The binder covers a patch of strands and loops on the S1 motif domain of Xenorhabdus bovienii exoribonuclease 2, where hydrophobic side chains lie among charged and polar ones. It is a 68-residue minibinder that meets this surface with its second and third helices.

Target: DKTFSAEIVDITRGGLRIRLVDNGAIAFVPGSFLHAVRDELQCSQETGSVLIKGEAVHRLNDIINVRIEEVRMETRNIVARPV

Starting binder: MSIREKAEIFLDRYPKSRYAEALTDAVNLAAESSAGELFDEEVGPETRERLGTEFVITILELADERAQ

Here is the predicted structure of the unmutated complex.
């Protein structure tokens, strides 16, 4: 339920790796949480940008607000969703 | 003991400078727990996921509050 401020520290084909600002925890934002239409979403590690329909909407080191969606025990990932 | 009480005891073991480490350890504990550690009794996989998530989220909230 709580919203956390997070810095984008890596952009991968599958989504964003983020660091929560106040406690340092690492979490992951799947690309499907960034945009509903997968073909319109491009997570470009080369430019450090998330593009939706060709326009950059996020960049490395951007601060975004997230809520924690779940903790995936099999991969030991904290999964977050932009709010 | 509630998940909240377990989270408070867990985080009490770490100085604020090690809270990022505490979060890593909390995820590992939730992923590896058996009856008696995080859960008071053996639980099925869905309940384990729910309670483990609650534990980690609670640790995240406490860490933010205490880091202020």
């Amino acid at each position: 339920d709580k919203t956390f401020s997070a810095e984008i520290v890596d952009i991968t084909r599958g989504g964003l790796r983020i660091r929560l600002v106040d406690n340092g925890a690492i979490a992951f934002v799947p690309g499907s949480f960034l945009h509903a239409v997968r073909d319109e979403l491009q997570c470009s590690q080369e430019t450090g940008s998330v593009l939706i329909k060709g326009e950059a909407v996020h960049r490395l080191n951007d601060i975004i607000n997230v809520r924690i969606e779940e903790v995936r025990m099999e991969t030991r990932n904290i999964v977050a969703r932009p709010v | 003991m509630s998940i909240r009480e377990k989270a408070e005891i867990f985080l009490d073991r770490y100085p604020k400078s090690r809270y990022a480490e505490a979060l890593t350890d909390a995820v590992n504990l939730a992923a590896e727990s058996s009856a008696g550690e995080l859960f008071d009794e053996e639980v099925g996989p869905e309940t384990r996921e729910r309670l483990g998530t609650e534990f980690v989220i609670t640790i995240l909230e406490l860490a933010d509050e205490r880091a202020q």

All structures and binding effects here are computed, not measured, and may be mistaken. Each candidate is compared with the baseline, the best design so far. Mutated residues always belong to the binder, and the partners they touch belong to the target.

## Candidate 1

Leu60 rests against the target's Phe4, Ile68 and Ile78. Asp64 salt-bridges Lys2, hydrogen-bonds to Asn23, and touches Phe4 and the like-charged Asp22. Do p.Leu60Met and p.Asp64Arg change binding at all?

Result: Yes, they are predicted to weaken it. Met60 trades Ile78 for Leu20, and Arg64 pairs with Asp22 but gives up Lys2 and Asn23. Packing lost elsewhere may add to the cost.

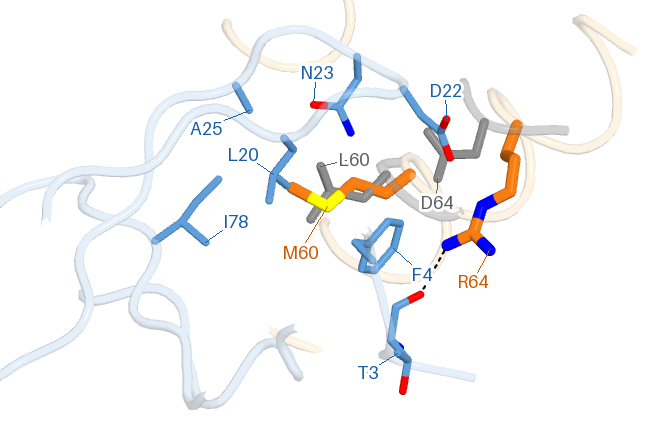
p.Leu60Met and p.Asp64Arg near Phe4, Leu20 and Asp22, with old side chains gray, new ones orange and target residues blue. Here and below, any dashes link polar atoms that lie close in one sampled model; the text goes by what most predictions agree on, which may be fewer bonds.

## Candidate 2

Say we engineer in p.Asp64Tyr, replacing that Lys2 partner, and p.Ala67Leu, where alanine only grazes Asp22. Gain, loss or no real change?

Result: A predicted gain, and a new baseline. Tyr64 lies against Lys2 and Asp22, while Leu67 reaches Asn23. Added packing or relief of charge repulsion could be responsible.

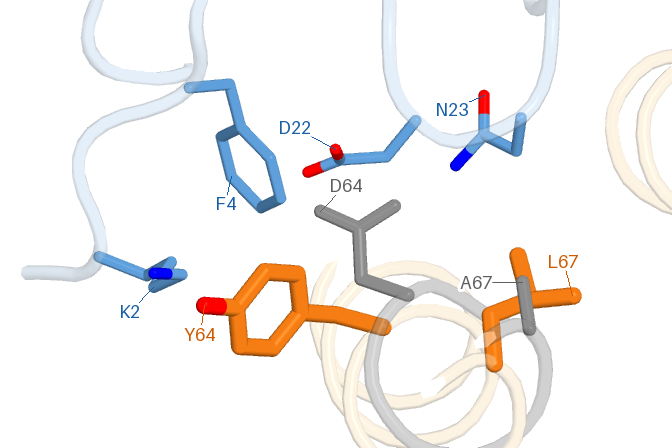
p.Asp64Tyr and p.Ala67Leu beside Lys2, Asp22 and Asn23.

## Candidate 3

On helix 2, Asn28 hydrogen-bonds to Arg76 and Ala30 touches Met73. With p.Asn28Gln and p.Ala30Asn, does the binder become less sticky?

Result: Yes, much less, as modelled. No reliable bound arrangement emerges. Glutamine may overshoot the hydrogen bond, or polar asparagine may suit methionine poorly.

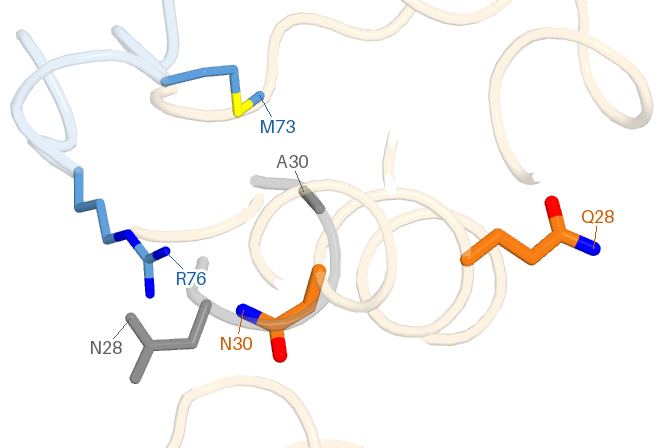
p.Asn28Gln and p.Ala30Asn near Met73 and Arg76, overlaid on the earlier pose.

## Candidate 4

Glu49, on helix 3, touches Met73 and sits near the like-charged Glu70; Tyr64 contacts Lys2 and Asp22. What happens with p.Glu49Lys and p.Tyr64Asp?

Result: Predicted binding improves, and both mutations enter the baseline. Lys49 forms a salt bridge with Glu70, plausibly turning repulsion into attraction. Asp64 recovers its bonds to Lys2 and Asn23, so of candidate 2's changes only Leu67 remains.

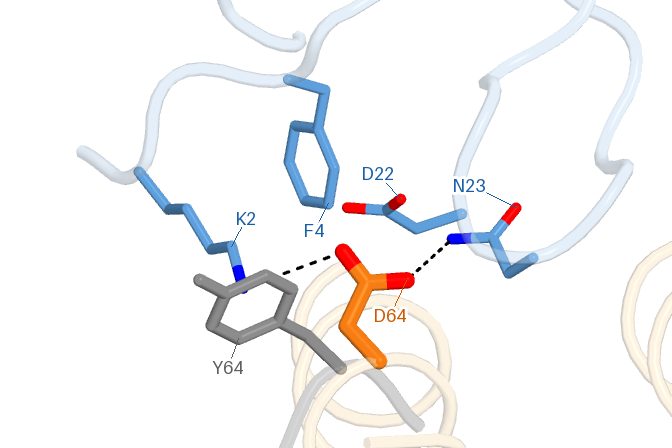
p.Tyr64Asp among Lys2, Phe4, Asp22 and Asn23.

## Candidate 5

Asn28 bonds to Arg76, and Glu61 leans on Lys2. Do p.Asn28Glu and p.Glu61Asp affect binding?

Result: Yes, they sharply weaken it in the prediction, leaving the binder's placement uncertain. Both acids would face positive partners, so reach and geometry may matter more than charge alone.

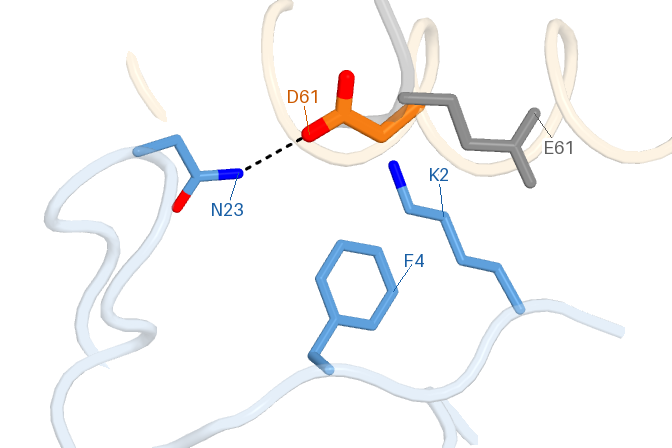
p.Glu61Asp near Lys2, Phe4 and Asn23.

## Candidate 6

Glu61 and Asp64 both engage Lys2. Say we introduce p.Glu61Trp and p.Asp64Trp: gain, loss or neither?

Result: A large predicted loss, with no dependable docking. Two bulky rings remove the negative charge around the lysine and may crowd this edge.

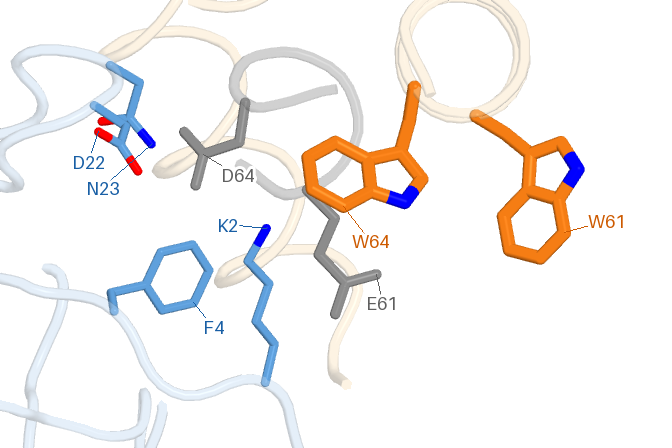
p.Glu61Trp and p.Asp64Trp near Lys2, Phe4 and Asp22, overlaid on the earlier pose.

## Candidate 7

Ala30 touches Met73, and Glu32 salt-bridges Arg76. Do p.Ala30Gln and p.Glu32Arg make the binder less sticky?

Result: Yes, far less by prediction, and its position is unresolved. Arg32 would face another arginine, a likely repulsion, though polar Gln30 could also contribute.

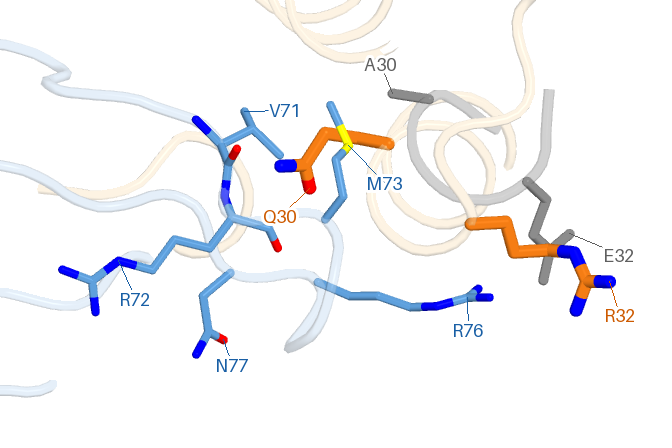
p.Ala30Gln and p.Glu32Arg near Met73 and Arg76, overlaid on the earlier pose.

## Candidate 8

Asn28 bonds to Arg76, while Leu60 now nestles against Phe4, Leu20 and Ile68. What happens with p.Asn28Asp and p.Leu60Ala?

Result: Computed binding deteriorates badly, and no convincing complex forms. Alanine probably leaves the hydrophobic patch underfilled; the aspartate's share is unclear.

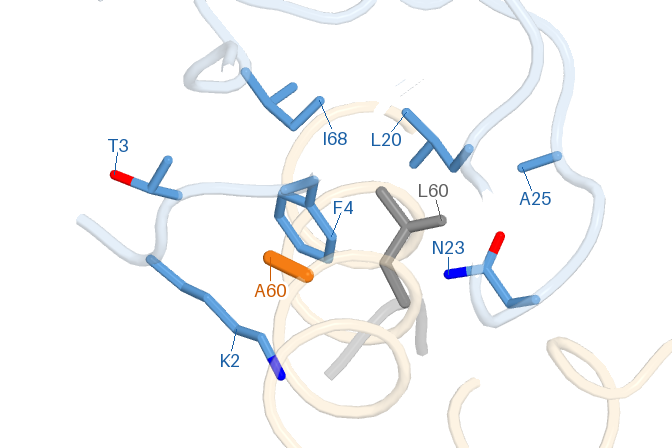
p.Leu60Ala facing Phe4, Leu20 and Ile68, overlaid on the earlier pose.

## Candidate 9

Thr53 touches Glu70 and hydrogen-bonds to the Val71 backbone; Leu67 meets Asn23. Do p.Thr53His and p.Leu67Lys make any difference?

Result: Yes, predicted binding is much weaker. His53 keeps threonine's contacts, but the neighboring Lys49 loses its salt bridge, perhaps displaced by the ring. Lys67 leaves Asn23 and only skims Asp22.

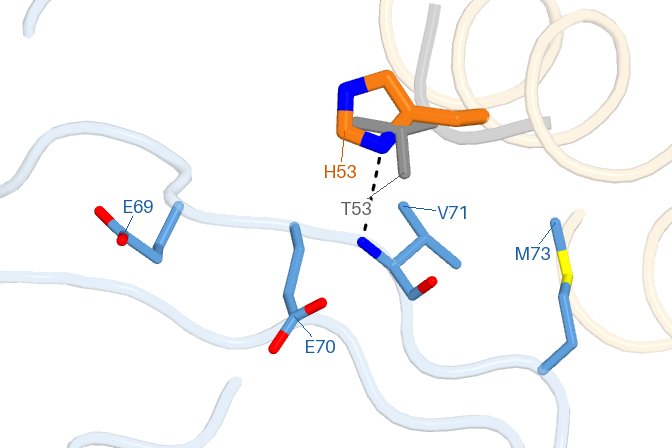
p.Thr53His beside Glu70 and Val71.

## Candidate 10

Lys49 pairs with Glu70, and Gly52 hardly reaches Met73. Suppose we make p.Lys49Asp and p.Gly52Ala: gain, loss or no change?

Result: A predicted loss. Ala52 gains contact with Met73, but Asp49 abandons Glu70. The lost salt bridge probably outweighs the added methyl group.

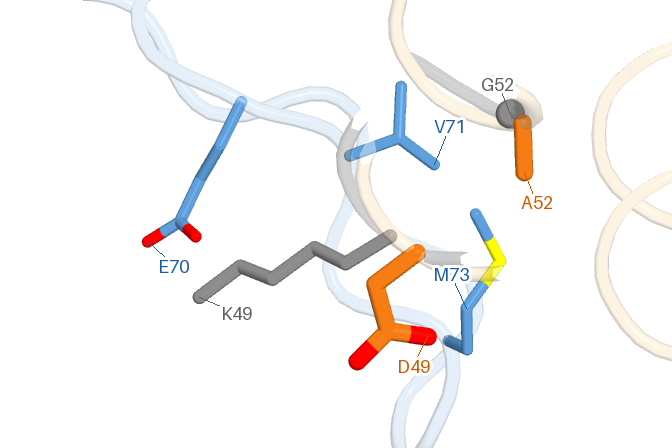
p.Lys49Asp and p.Gly52Ala near Glu70 and Met73.

## Candidate 11

Ser17 sits in a loop without lasting target contact, and Ala30 touches Met73. With p.Ser17Glu and p.Ala30Val, is the binder less sticky?

Result: No, it is predicted to be stickier, and both mutations join the baseline. Val30 may cover Met73 more fully. Glu17 still has no steady partner, but an indirect contribution cannot be excluded.

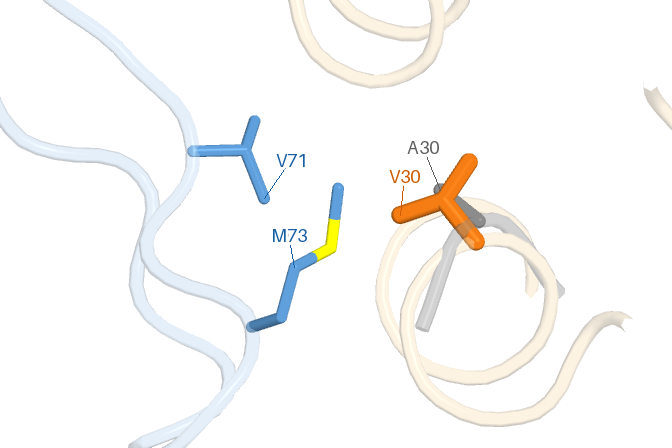
p.Ala30Val near Val71 and Met73.

## Candidate 12

Ala31 lies against Met73 and Arg76, and Leu67 against Asn23. What happens with p.Ala31Ser and p.Leu67Met?

Result: Modelled binding deteriorates steeply. Ser31 keeps both neighbors, but the adjacent Glu32 loses its salt bridge to Arg76, and Met67 slips off Asn23. Disturbing both ends of the interface may explain the size of the drop.

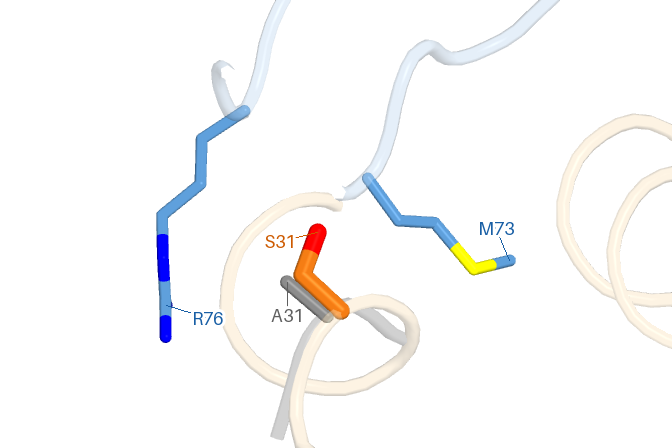
p.Ala31Ser beside Met73 and Arg76.

## Candidate 13

Lys49 salt-bridges Glu70, and Leu60 covers Phe4, Leu20 and Ile68. Do p.Lys49His and p.Leu60Asn alter binding?

Result: Yes, they are expected to weaken it. His49 hydrogen-bonds to Glu70 and the Val71 backbone. Asn60 bonds to Asn23 but leaves Leu20 and Ile68, while Asp64 loses its Lys2 salt bridge. New hydrogen bonds apparently cannot repay the lost packing and charge pairs.

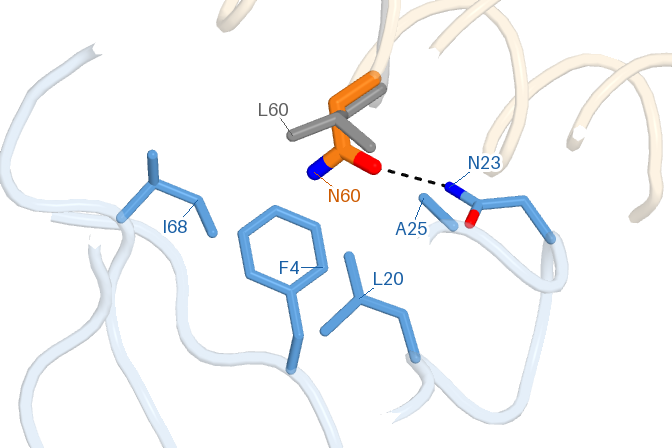
p.Leu60Asn among Phe4, Leu20, Asn23 and Ile68.

## Candidate 14

Glu61 touches Lys2, and Leu67 touches Asn23. Say we build in p.Glu61Phe and p.Leu67Arg: gain, loss or neither?

Result: A large computed loss. Phe61 contacts Lys2 and Phe4, and Arg67 keeps Asn23 while bonding to the Asp22 backbone. However, Leu60 shifts from Phe4 and Leu20 toward Ile78, suggesting that the new contacts disturb the central packing.

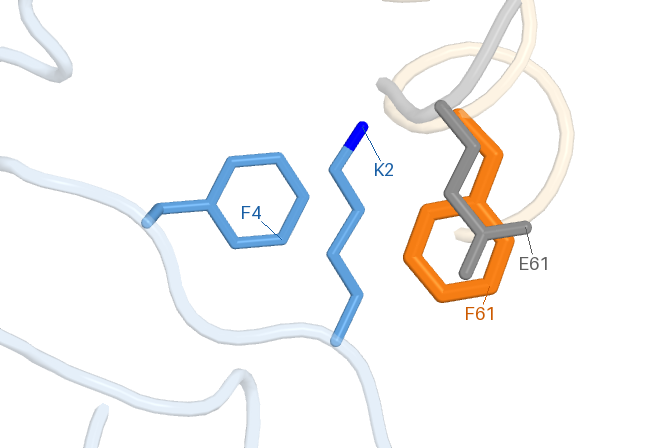
p.Glu61Phe beside Lys2 and Phe4.

## Candidate 15

Ala31 touches Met73 and Arg76, and Glu32 pairs with that arginine. Do p.Ala31Gln and p.Glu32Gln leave the binder less sticky?

Result: Yes, far less in the model. Gln31 retains only Arg76, and Gln32 has no stable partner, probably because a neutral amide cannot form the salt bridge.

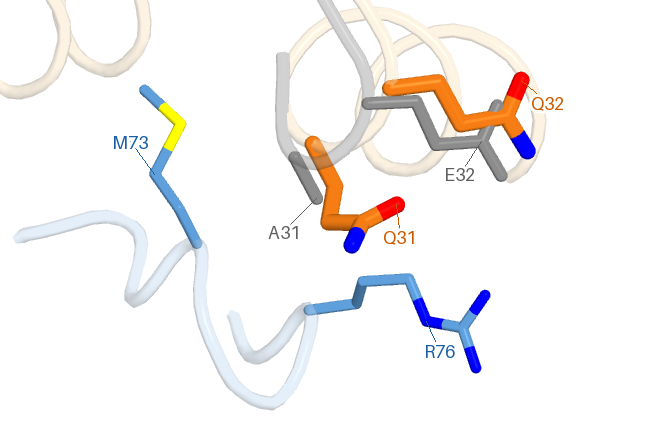
p.Ala31Gln and p.Glu32Gln near Met73 and Arg76.

## Candidate 16

Thr53 bonds to the Val71 backbone, and Leu60 fills the patch beside Phe4. What happens with p.Thr53Tyr and p.Leu60Tyr?

Result: Predicted binding deteriorates severely, with no trustworthy bound structure. Two large rings may hold helix 3 away from the strands.

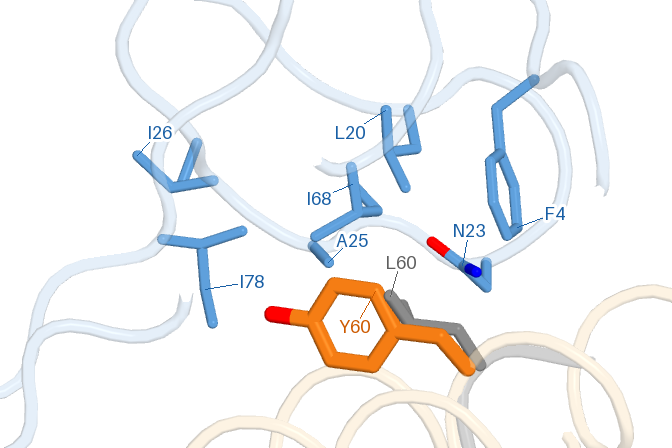
p.Leu60Tyr near Phe4, Leu20, Ile68 and Ile78.

## What this target wants

The best design is candidate 11, carrying p.Ser17Glu, p.Ala30Val, p.Glu49Lys and p.Ala67Leu. Its modelled interface is confident, and it is predicted to bind far better than the start.

Final binder: MSIREKAEIFLDRYPKERYAEALTDAVNLVAESSAGELFDEEVGPETRKRLGTEFVITILELADERLQ

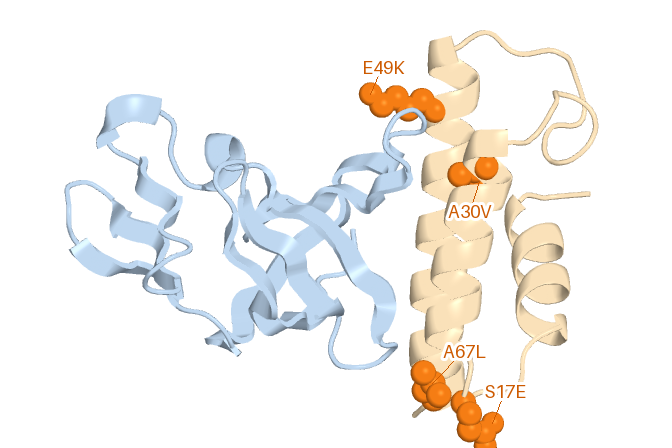
The final complex, with the target pale blue, the binder pale orange and side chains that differ from the start as orange spheres.

Mutations came in pairs, so individual preferences are inferences. The predictions favor an aliphatic center, with the binder's Leu60 against the target's Phe4, Leu20 and Ile68, supported by the binder's untested Val27, Val56 and Ile57. They also favor compact, nonpolar Val30 and Ala31 against the target's Met73, and Leu67 against its Asn23.

Around that center, the models prefer complementary charges: the binder's Lys49 for the target's Glu70, Glu32 for Arg76, and Glu61 and Asp64 for Lys2. Short polar side chains supply hydrogen bonds, from the binder's Asn28 to the target's Arg76 and from Thr53 to the Val71 backbone.

The predictions argue against rings at binder positions 53, 60 and 61, polar replacements at 30, 31 and 60, and removing the charge at 32. Every candidate that replaces Asn28, Leu60 or Leu67 fares worse, and extra contacts rarely seem to pay when they displace existing ones.